Side-chain replacements in a minibinder against a DUF4262 protein

The surface covered by the starting binder ran from an exposed strand of the target, across a neighbouring helix, to loops on the far side and a tryptophan-bearing stretch near the C-terminus. The target was a DUF4262 domain-containing protein from an unclassified Arthrobacter. The 67-residue minibinder met it with an extended N-terminal loop and two helices.

Target sequence: MCEICQGMSIQESLRRDDEQIARSGWMVTHVESEDPAGRLSYSMGLTAVRHPELVMLGSAPRLAQFVLGTAASQVVGGHRRFEVGEPWVLAGERYRVANGRPRAHLLLGARRRYGKGITVLEFIADTPWWGRARGAG

Starting binder sequence: QVREYTLPGPNNPKNKELISKFQAVLEKLFERARKSGGDKDNYETYRKKAEKALERFFQNTPFEKEQ

This is the structural model for those sequences.
């Protein structure tokens, strides 16, 4: 549900985001797109603990919320550090951790909060397609 | 204006038990789809079914909103 679309001011939304990050150390936000392949979900808060922010492209928002939120909670609460090239299994599905630099310009909220120099990891569903590249290919 | 939004759930520690149920439901859905032979030839179809079931689960299992 889009809080701004329901009358919440931008200032109220930013304050809510600040409070969420203060409570848990992280949050996940979602960007709508008319094209399902252009849907974007990303974390905020991880930069403050010297970890890249996390992003998923093209996934259903509720799935991305679960995946990125689980990963972010492991970073903050579990002191986990994800690395490029690392496989990660969640709920029986495999994900590949990739360099998220090609997506960094899309994380507008994170860039506003932490500056243009943020680092980013992309979580990509690692489907069992023989020998094919995933994503935009 | 870019439409950004949040979803209740994993961001709120009060939903820990519901998150565990959510994970178990998701694991079961993907496992069932893989056992039906959808892993290699019909991945998009099984993913769409899982996403729809996920939406129904979320709509029927209220998470506390982050305020």
């Amino acid at each position: 549900m889009c809080e701004i679309c329901q009358g919440m001011s931008i200032q109220e939304s930013l304050r809510r985001d600040d409070e969420q990050i203060a409570r848990s150390g992280w949050m996940v936000t979602h960007v709508e797109s008319e094209d399902p392949a252009g849907r974007l979900s990303y974390s905020m808060g991880l930069t403050a603990v010297r970890h890249p922010e996390l992003v998923m492209l093209g996934s259903a928002p509720r799935l991305a919320q679960f995946v990125l939120g689980t990963a972010a909670s492991q970073v903050v609460g579990g002191h986990r550090r994800f690395e490029v090239g690392e496989p990660w299994v969640l709920a029986g599905e495999r994900y590949r951790v990739a360099n998220g630099r090609p997506r960094a310009h899309l994380l507008l909220g994170a860039r506003r909060r932490y500056g243009k120099g943020i680092t980013v990891l992309e979580f990509i569903a690692d489907t069992p397609w023989w020998g094919r590249a995933r994503g935009a290919g | 204006q870019v439409r950004e939004y949040t979803l209740p759930g994993p961001n709120n520690p009060k939903n820990k038990e519901l998150i565990s149920k959510f994970q178990a439901v998701l694991e079961k859905l993907f496992e069932r789809a893989r056992k039906s032979g959808g892993d290699k030839d019909n991945y998009e179809t099984y993913r769409k079914k899982a996403e729809k079931a996920l939406e129904r689960f979320f709509q029927n299992t209220p998470f506390e909103k982050e305020q």

All structures, and the effect of every replacement on binding, were predicted by computation rather than measured.

1. Y5H+E55W yielded a binder predicted to grip the target less firmly than the starting design. Binder Tyr5 had lain against target Cys2, His30, Glu32 and Pro61, while binder Glu55 had formed a salt bridge with target Arg62. The new design could not be placed reliably. Either the smaller, more polar ring or the lost charge could have been responsible.

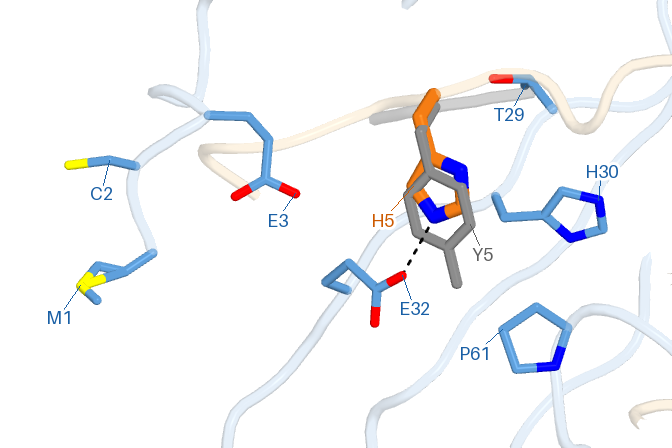
Y5H beside target Cys2, His30, Glu32 and Pro61, with the old side chain gray, the new one orange and target residues blue. Throughout, dashed lines are the polar contacts of just the one model drawn; the text counts only contacts that most of the models share.

2. L7F+F22A was classified as affinity-enhancing in the prediction. In the binder's loop, Phe7 touched the same target residues as leucine had (His30, Pro61, Arg62 and Gln65), perhaps filling that space more fully. In the first helix, Ala22 still reached target Phe66. Binder Asn11 also switched its hydrogen bond from target Gln65 to Ser24. Neither replacement was tested alone, and both were carried forward.

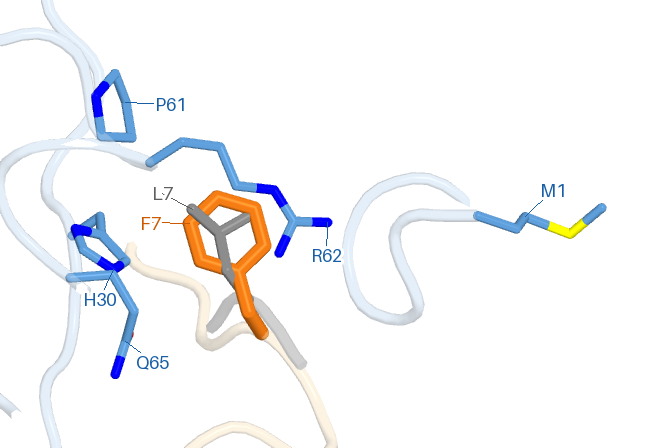
L7F among target His30, Pro61, Arg62 and Gln65.

3. Benchmarked against the best design so far, Y5R+D39N ranked far lower for predicted binding. No dependable complex emerged. Binder Asp39 had made no steady target contact, so suspicion fell on position 5, where a flexible, charged arginine seemed a poor substitute for a ring resting on target His30 and Pro61.

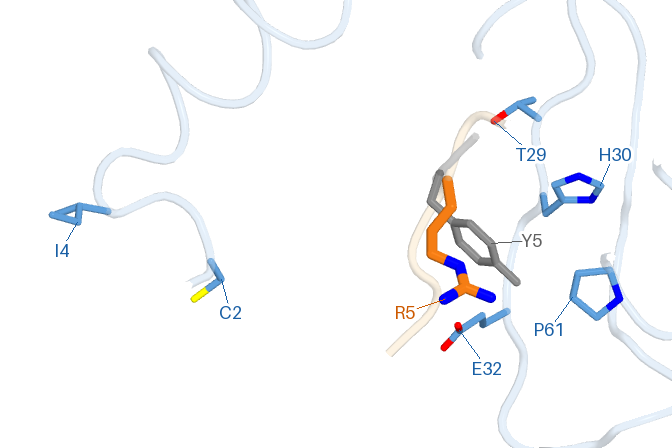
Y5R with target Cys2, Ile4, His30, Glu32 and Pro61.

4. Y5F+T6S+R34K, placed in the best design so far, shifted predicted binding favorably. Binder Phe5 kept the backbone hydrogen bonds to target Thr29 and His30 and the packing against His30, Glu32 and Pro61, suggesting that the tyrosine hydroxyl was dispensable. Binder Ser6 hydrogen-bonded to target Asp17, whereas threonine had bonded to Gln20. In the first helix, Lys34 lay against target Trp129 and Trp130, giving up arginine's contacts with Gly92 and its salt bridge to Glu93. The credit could not be divided, and all three were kept.

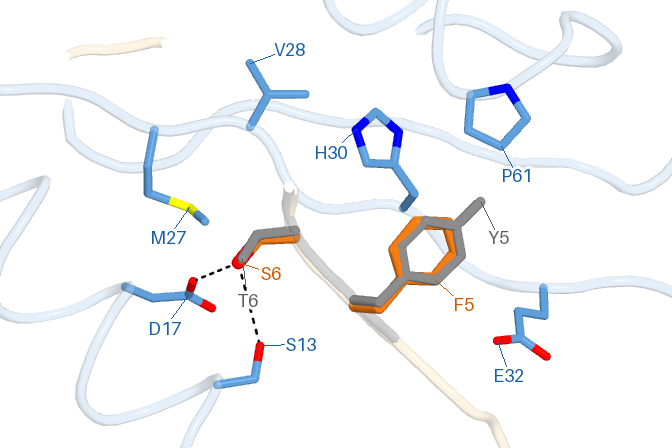
Y5F+T6S with target Asp17, Met27, His30, Glu32 and Pro61.

5. F5R+I19E+Y46G gave a binder expected to hold the target far less firmly than the best design so far. Its placement was uncertain. Charges had replaced two hydrophobic binder residues, Phe5 on the target strand and Ile19 against target Phe66. Binder Tyr46 had lacked a steady contact in the parent design, but glycine there may have destabilized the second helix.

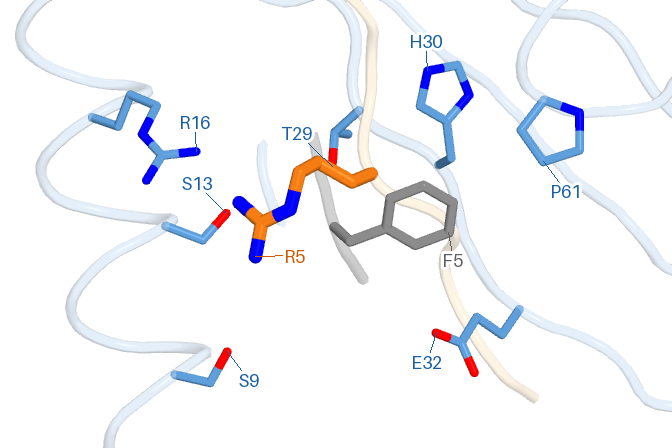
F5R laid onto the earlier design's pose, near target Thr29, His30, Glu32 and Pro61.

6. The single replacement Y43E was computed to be affinity-reducing. From the binder's second helix, Tyr43 had hydrogen-bonded to target Glu93 and packed against it, Thr127 and Trp129. Glutamate instead touched target Pro128 and paired with Arg132. That salt bridge apparently did not repay the loss of a ring and a hydrogen-bond donor beside an acidic target residue.

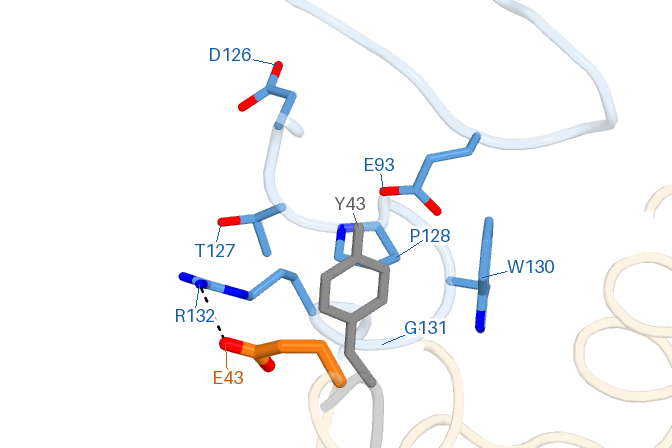
Y43E with target Glu93, Thr127, Pro128, Trp130 and Arg132.

7. Against the best design so far, F30K+Q67N ranked much lower for modelled binding. Binder Phe30, in the first helix, had rested on target Glu93 and Trp129, and the binder's terminal Gln67 had touched target Arg23. The variant had no trustworthy bound arrangement. Losing the aromatic face seemed likelier to matter than shortening a terminal amide, although the two were not separated.

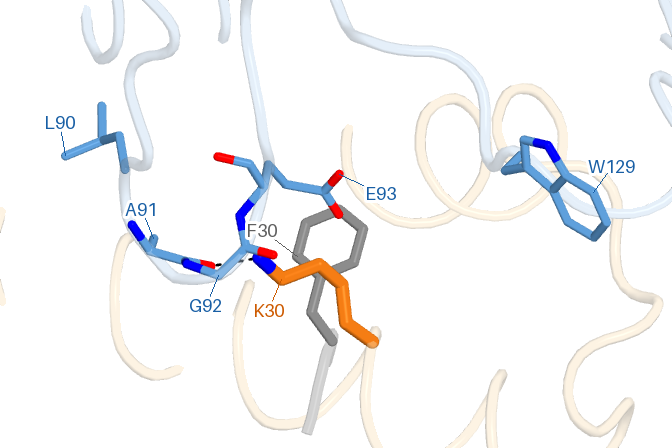
F30K near target Ala91, Gly92, Glu93 and Trp129.

8. Introducing F7Y+Y43E into the best design so far caused a large unfavorable shift in predicted binding. Binder Tyr7 kept phenylalanine's target neighbours, while Glu43 again lost the hydrogen bond to target Glu93. Because Y43E alone had cost less in the same parent, the hydroxyl at position 7 probably added to the penalty. Burying a polar group can be costly, but the contacts showed no specific cause.

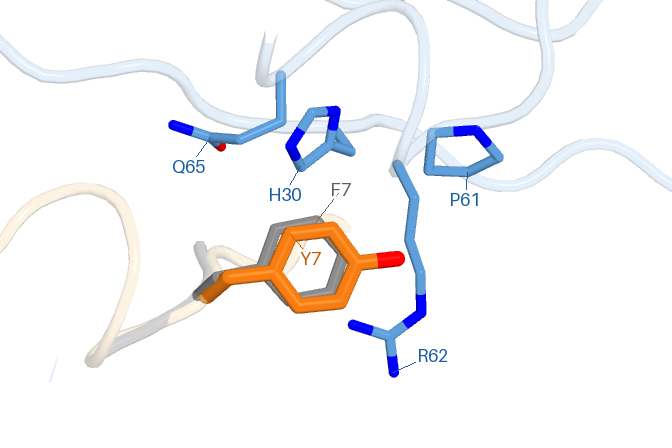
F7Y among target His30, Pro61, Arg62 and Gln65.

9. N11I+K40Q produced a binder with a far weaker predicted grip than the best design so far. In the binder's loop, Asn11 had hydrogen-bonded to target Ser24 and the backbone of Trp26, whereas binder Lys40 had no steady partner. The new complex was too uncertain to inspect. Isoleucine's side chain cannot form those bonds, which made it the more plausible cause.

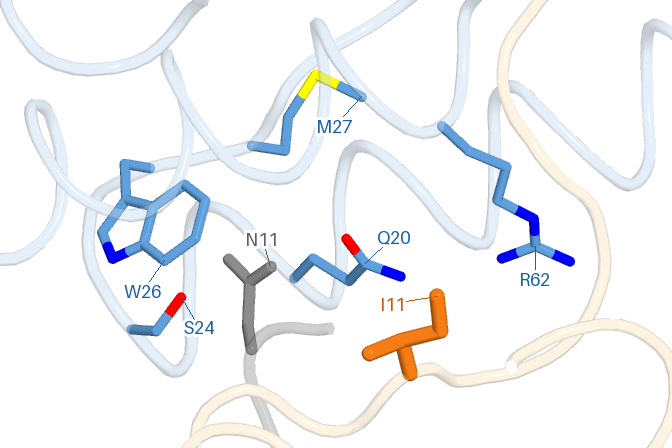
N11I laid onto the earlier design's pose, beside target Gln20, Ser24 and Trp26.

10. E51D fell into the affinity-enhancing class by prediction. In the binder's second helix, Glu51 had touched target Ala60 and Leu63 and hydrogen-bonded to the Ala60 backbone. Aspartate stayed against Ala60, formed a salt bridge with target Arg62 and bonded to that arginine through its own backbone. With the charge unchanged, the shorter side chain presumably positioned the carboxylate better. This replacement was carried forward.

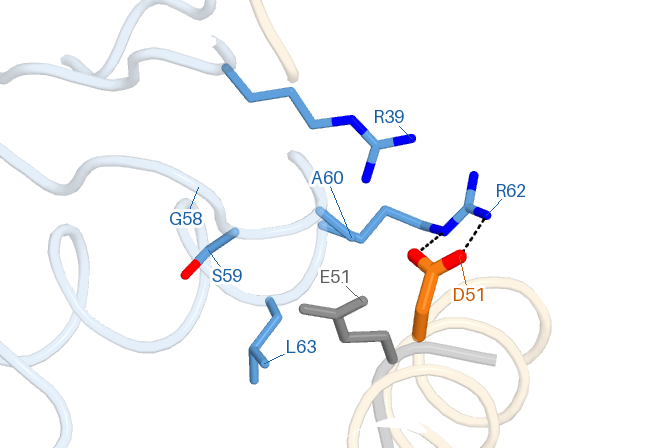
E51D with target Ser59, Ala60, Arg62 and Leu63.

11. Compared with the best design so far, E27A+F30H ranked far lower for computed binding. Binder Glu27 had touched target Ala91, and binder Phe30 had nestled among target Gly92, Glu93, Thr127, Trp129 and Trp130. No reliable placement was found. Both replacements reduced side-chain size on one face of the first helix, possibly loosening its fit.

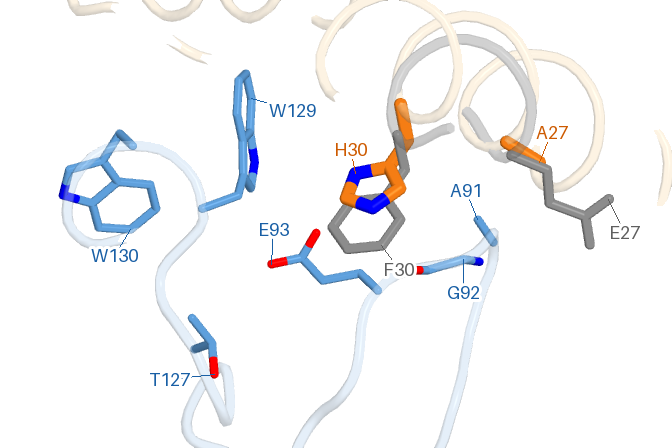
E27A+F30H with target Ala91, Gly92, Glu93, Trp129 and Trp130.

12. V25S, added to the best design so far, shifted predicted binding sharply for the worse. Neither valine nor serine at this position in the first helix made steady contact with the target, so direct contacts did not explain the result. Elsewhere, binder Ile19 left target Phe66, and binder Arg47 gained contacts including a salt bridge to target Glu93. Valine may have supported the binder's own packing.

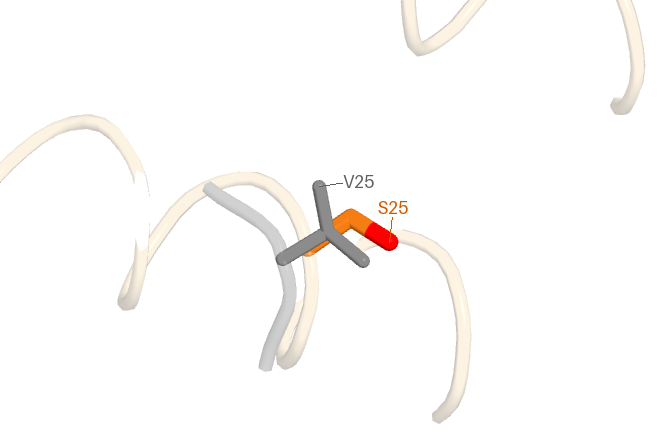
V25S, with no target residue close enough to be drawn.

13. E55Q yielded a binder modelled as gripping much less firmly than the best design so far. Both side chains lay against target Arg62 from the second helix, and farther away binder Ser6 lost its hydrogen bond to target Gln20. Glutamine is similar in size but neutral, so attraction to the arginine may have mattered, even though Glu55 showed no salt bridge in the parent design.

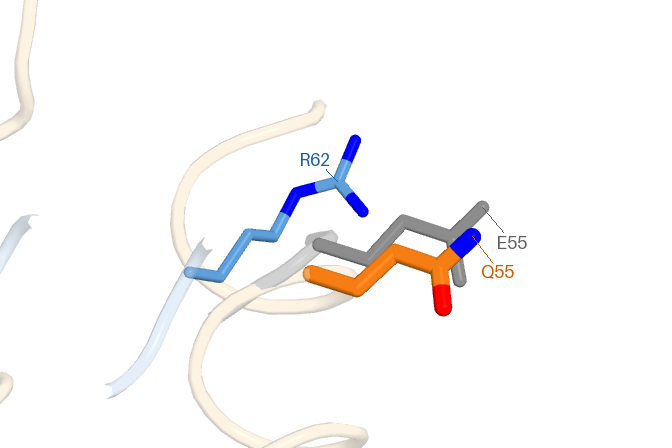
E55Q beside target Arg62.

14. The prediction classed I19L+R47E as strongly affinity-reducing. Binder Leu19 only grazed target Phe66, against which isoleucine had packed. In the second helix, Glu47 exchanged arginine's hydrogen bond to the target Gly58 backbone for a salt bridge with target Arg39 and contacts with Ser59 and Ala60. Meanwhile, binder Glu4 lost its hydrogen bond to target Thr29 and its packing against Tyr42. The losses apparently outweighed the gains, but could not be assigned to one replacement.

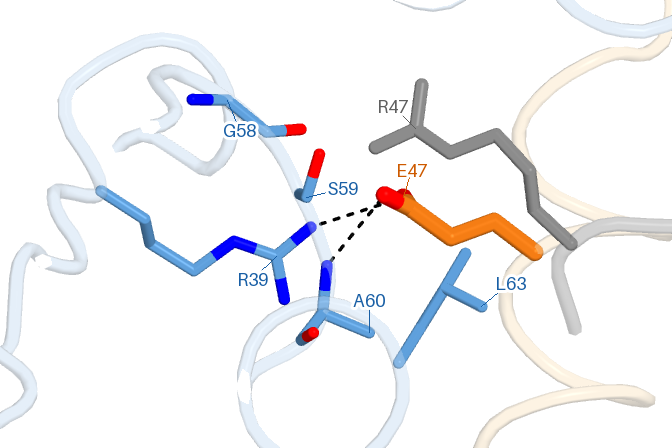
R47E with target Arg39, Gly58, Ser59 and Ala60.

15. Set against the best design so far, N15R+F30H+Q67N ranked far lower for expected binding. The binder found no convincing position on the target. Of the replaced residues, only Phe30 had made steady target contacts, which pointed to the histidine without isolating it.

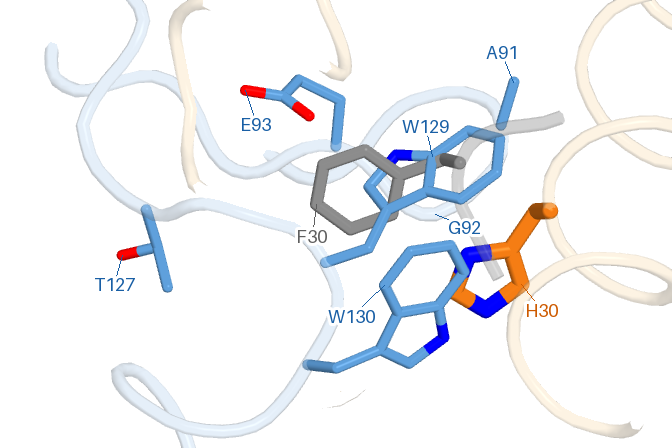
F30H near target Gly92, Glu93, Thr127, Trp129 and Trp130.

16. I19L+F30H+K49S, placed in the best design so far, moved predicted binding far in the unfavorable direction. Binder His30 hydrogen-bonded to target Trp129 and the Gly92 backbone, but lacked phenylalanine's packing against Glu93, Thr127 and Trp130. Binder Leu19 again scarcely reached target Phe66, and position 49 in the second helix had no steady contact before or after. New hydrogen bonds seemed unable to compensate for lost packing.

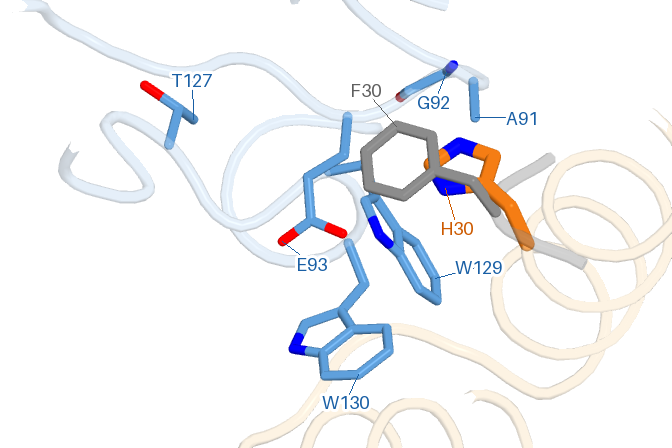
F30H with target Ala91, Gly92, Glu93, Trp129 and Trp130.

The best design overall was design 10, carrying Y5F+T6S+L7F+F22A+R34K+E51D. It ranked far above the start for predicted binding, and its interface was modelled with confidence.

Final binder sequence: QVREFSFPGPNNPKNKELISKAQAVLEKLFERAKKSGGDKDNYETYRKKADKALERFFQNTPFEKEQ

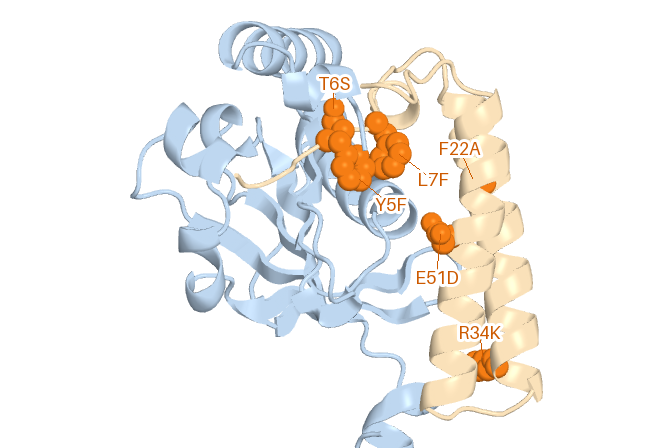
The whole final complex, with the target pale blue, the binder pale orange and side chains that differ from the start as orange spheres.

Against this target, the predictions favored an extended binder loop whose backbone hydrogen-bonded to target Thr29, His30 and Glu32, with phenylalanines at binder positions 5 and 7 resting on target His30 and Pro61. Polar binder side chains flanked them, Glu4 bonding to target Thr29 and Tyr42, and Asn11 to target Ser24 and Trp26. On the binder's helices, they favored Ile19, Leu26 and Leu54 around target Phe66, Phe30 against target Trp129 and Trp130, and Tyr43 bonded to target Glu93. Beside target Arg62, they preferred acids: aspartate at binder position 51 and glutamate at 55.

The clearest things to avoid, each predicted to weaken binding on its own, were glutamate at binder position 43, neutral glutamine at 55 and serine at 25, although that last position lay outside the interface. Evidence from combined replacements also argued against histidine or arginine at 5, tyrosine at 7, isoleucine at 11, leucine or glutamate at 19, and histidine or lysine at 30.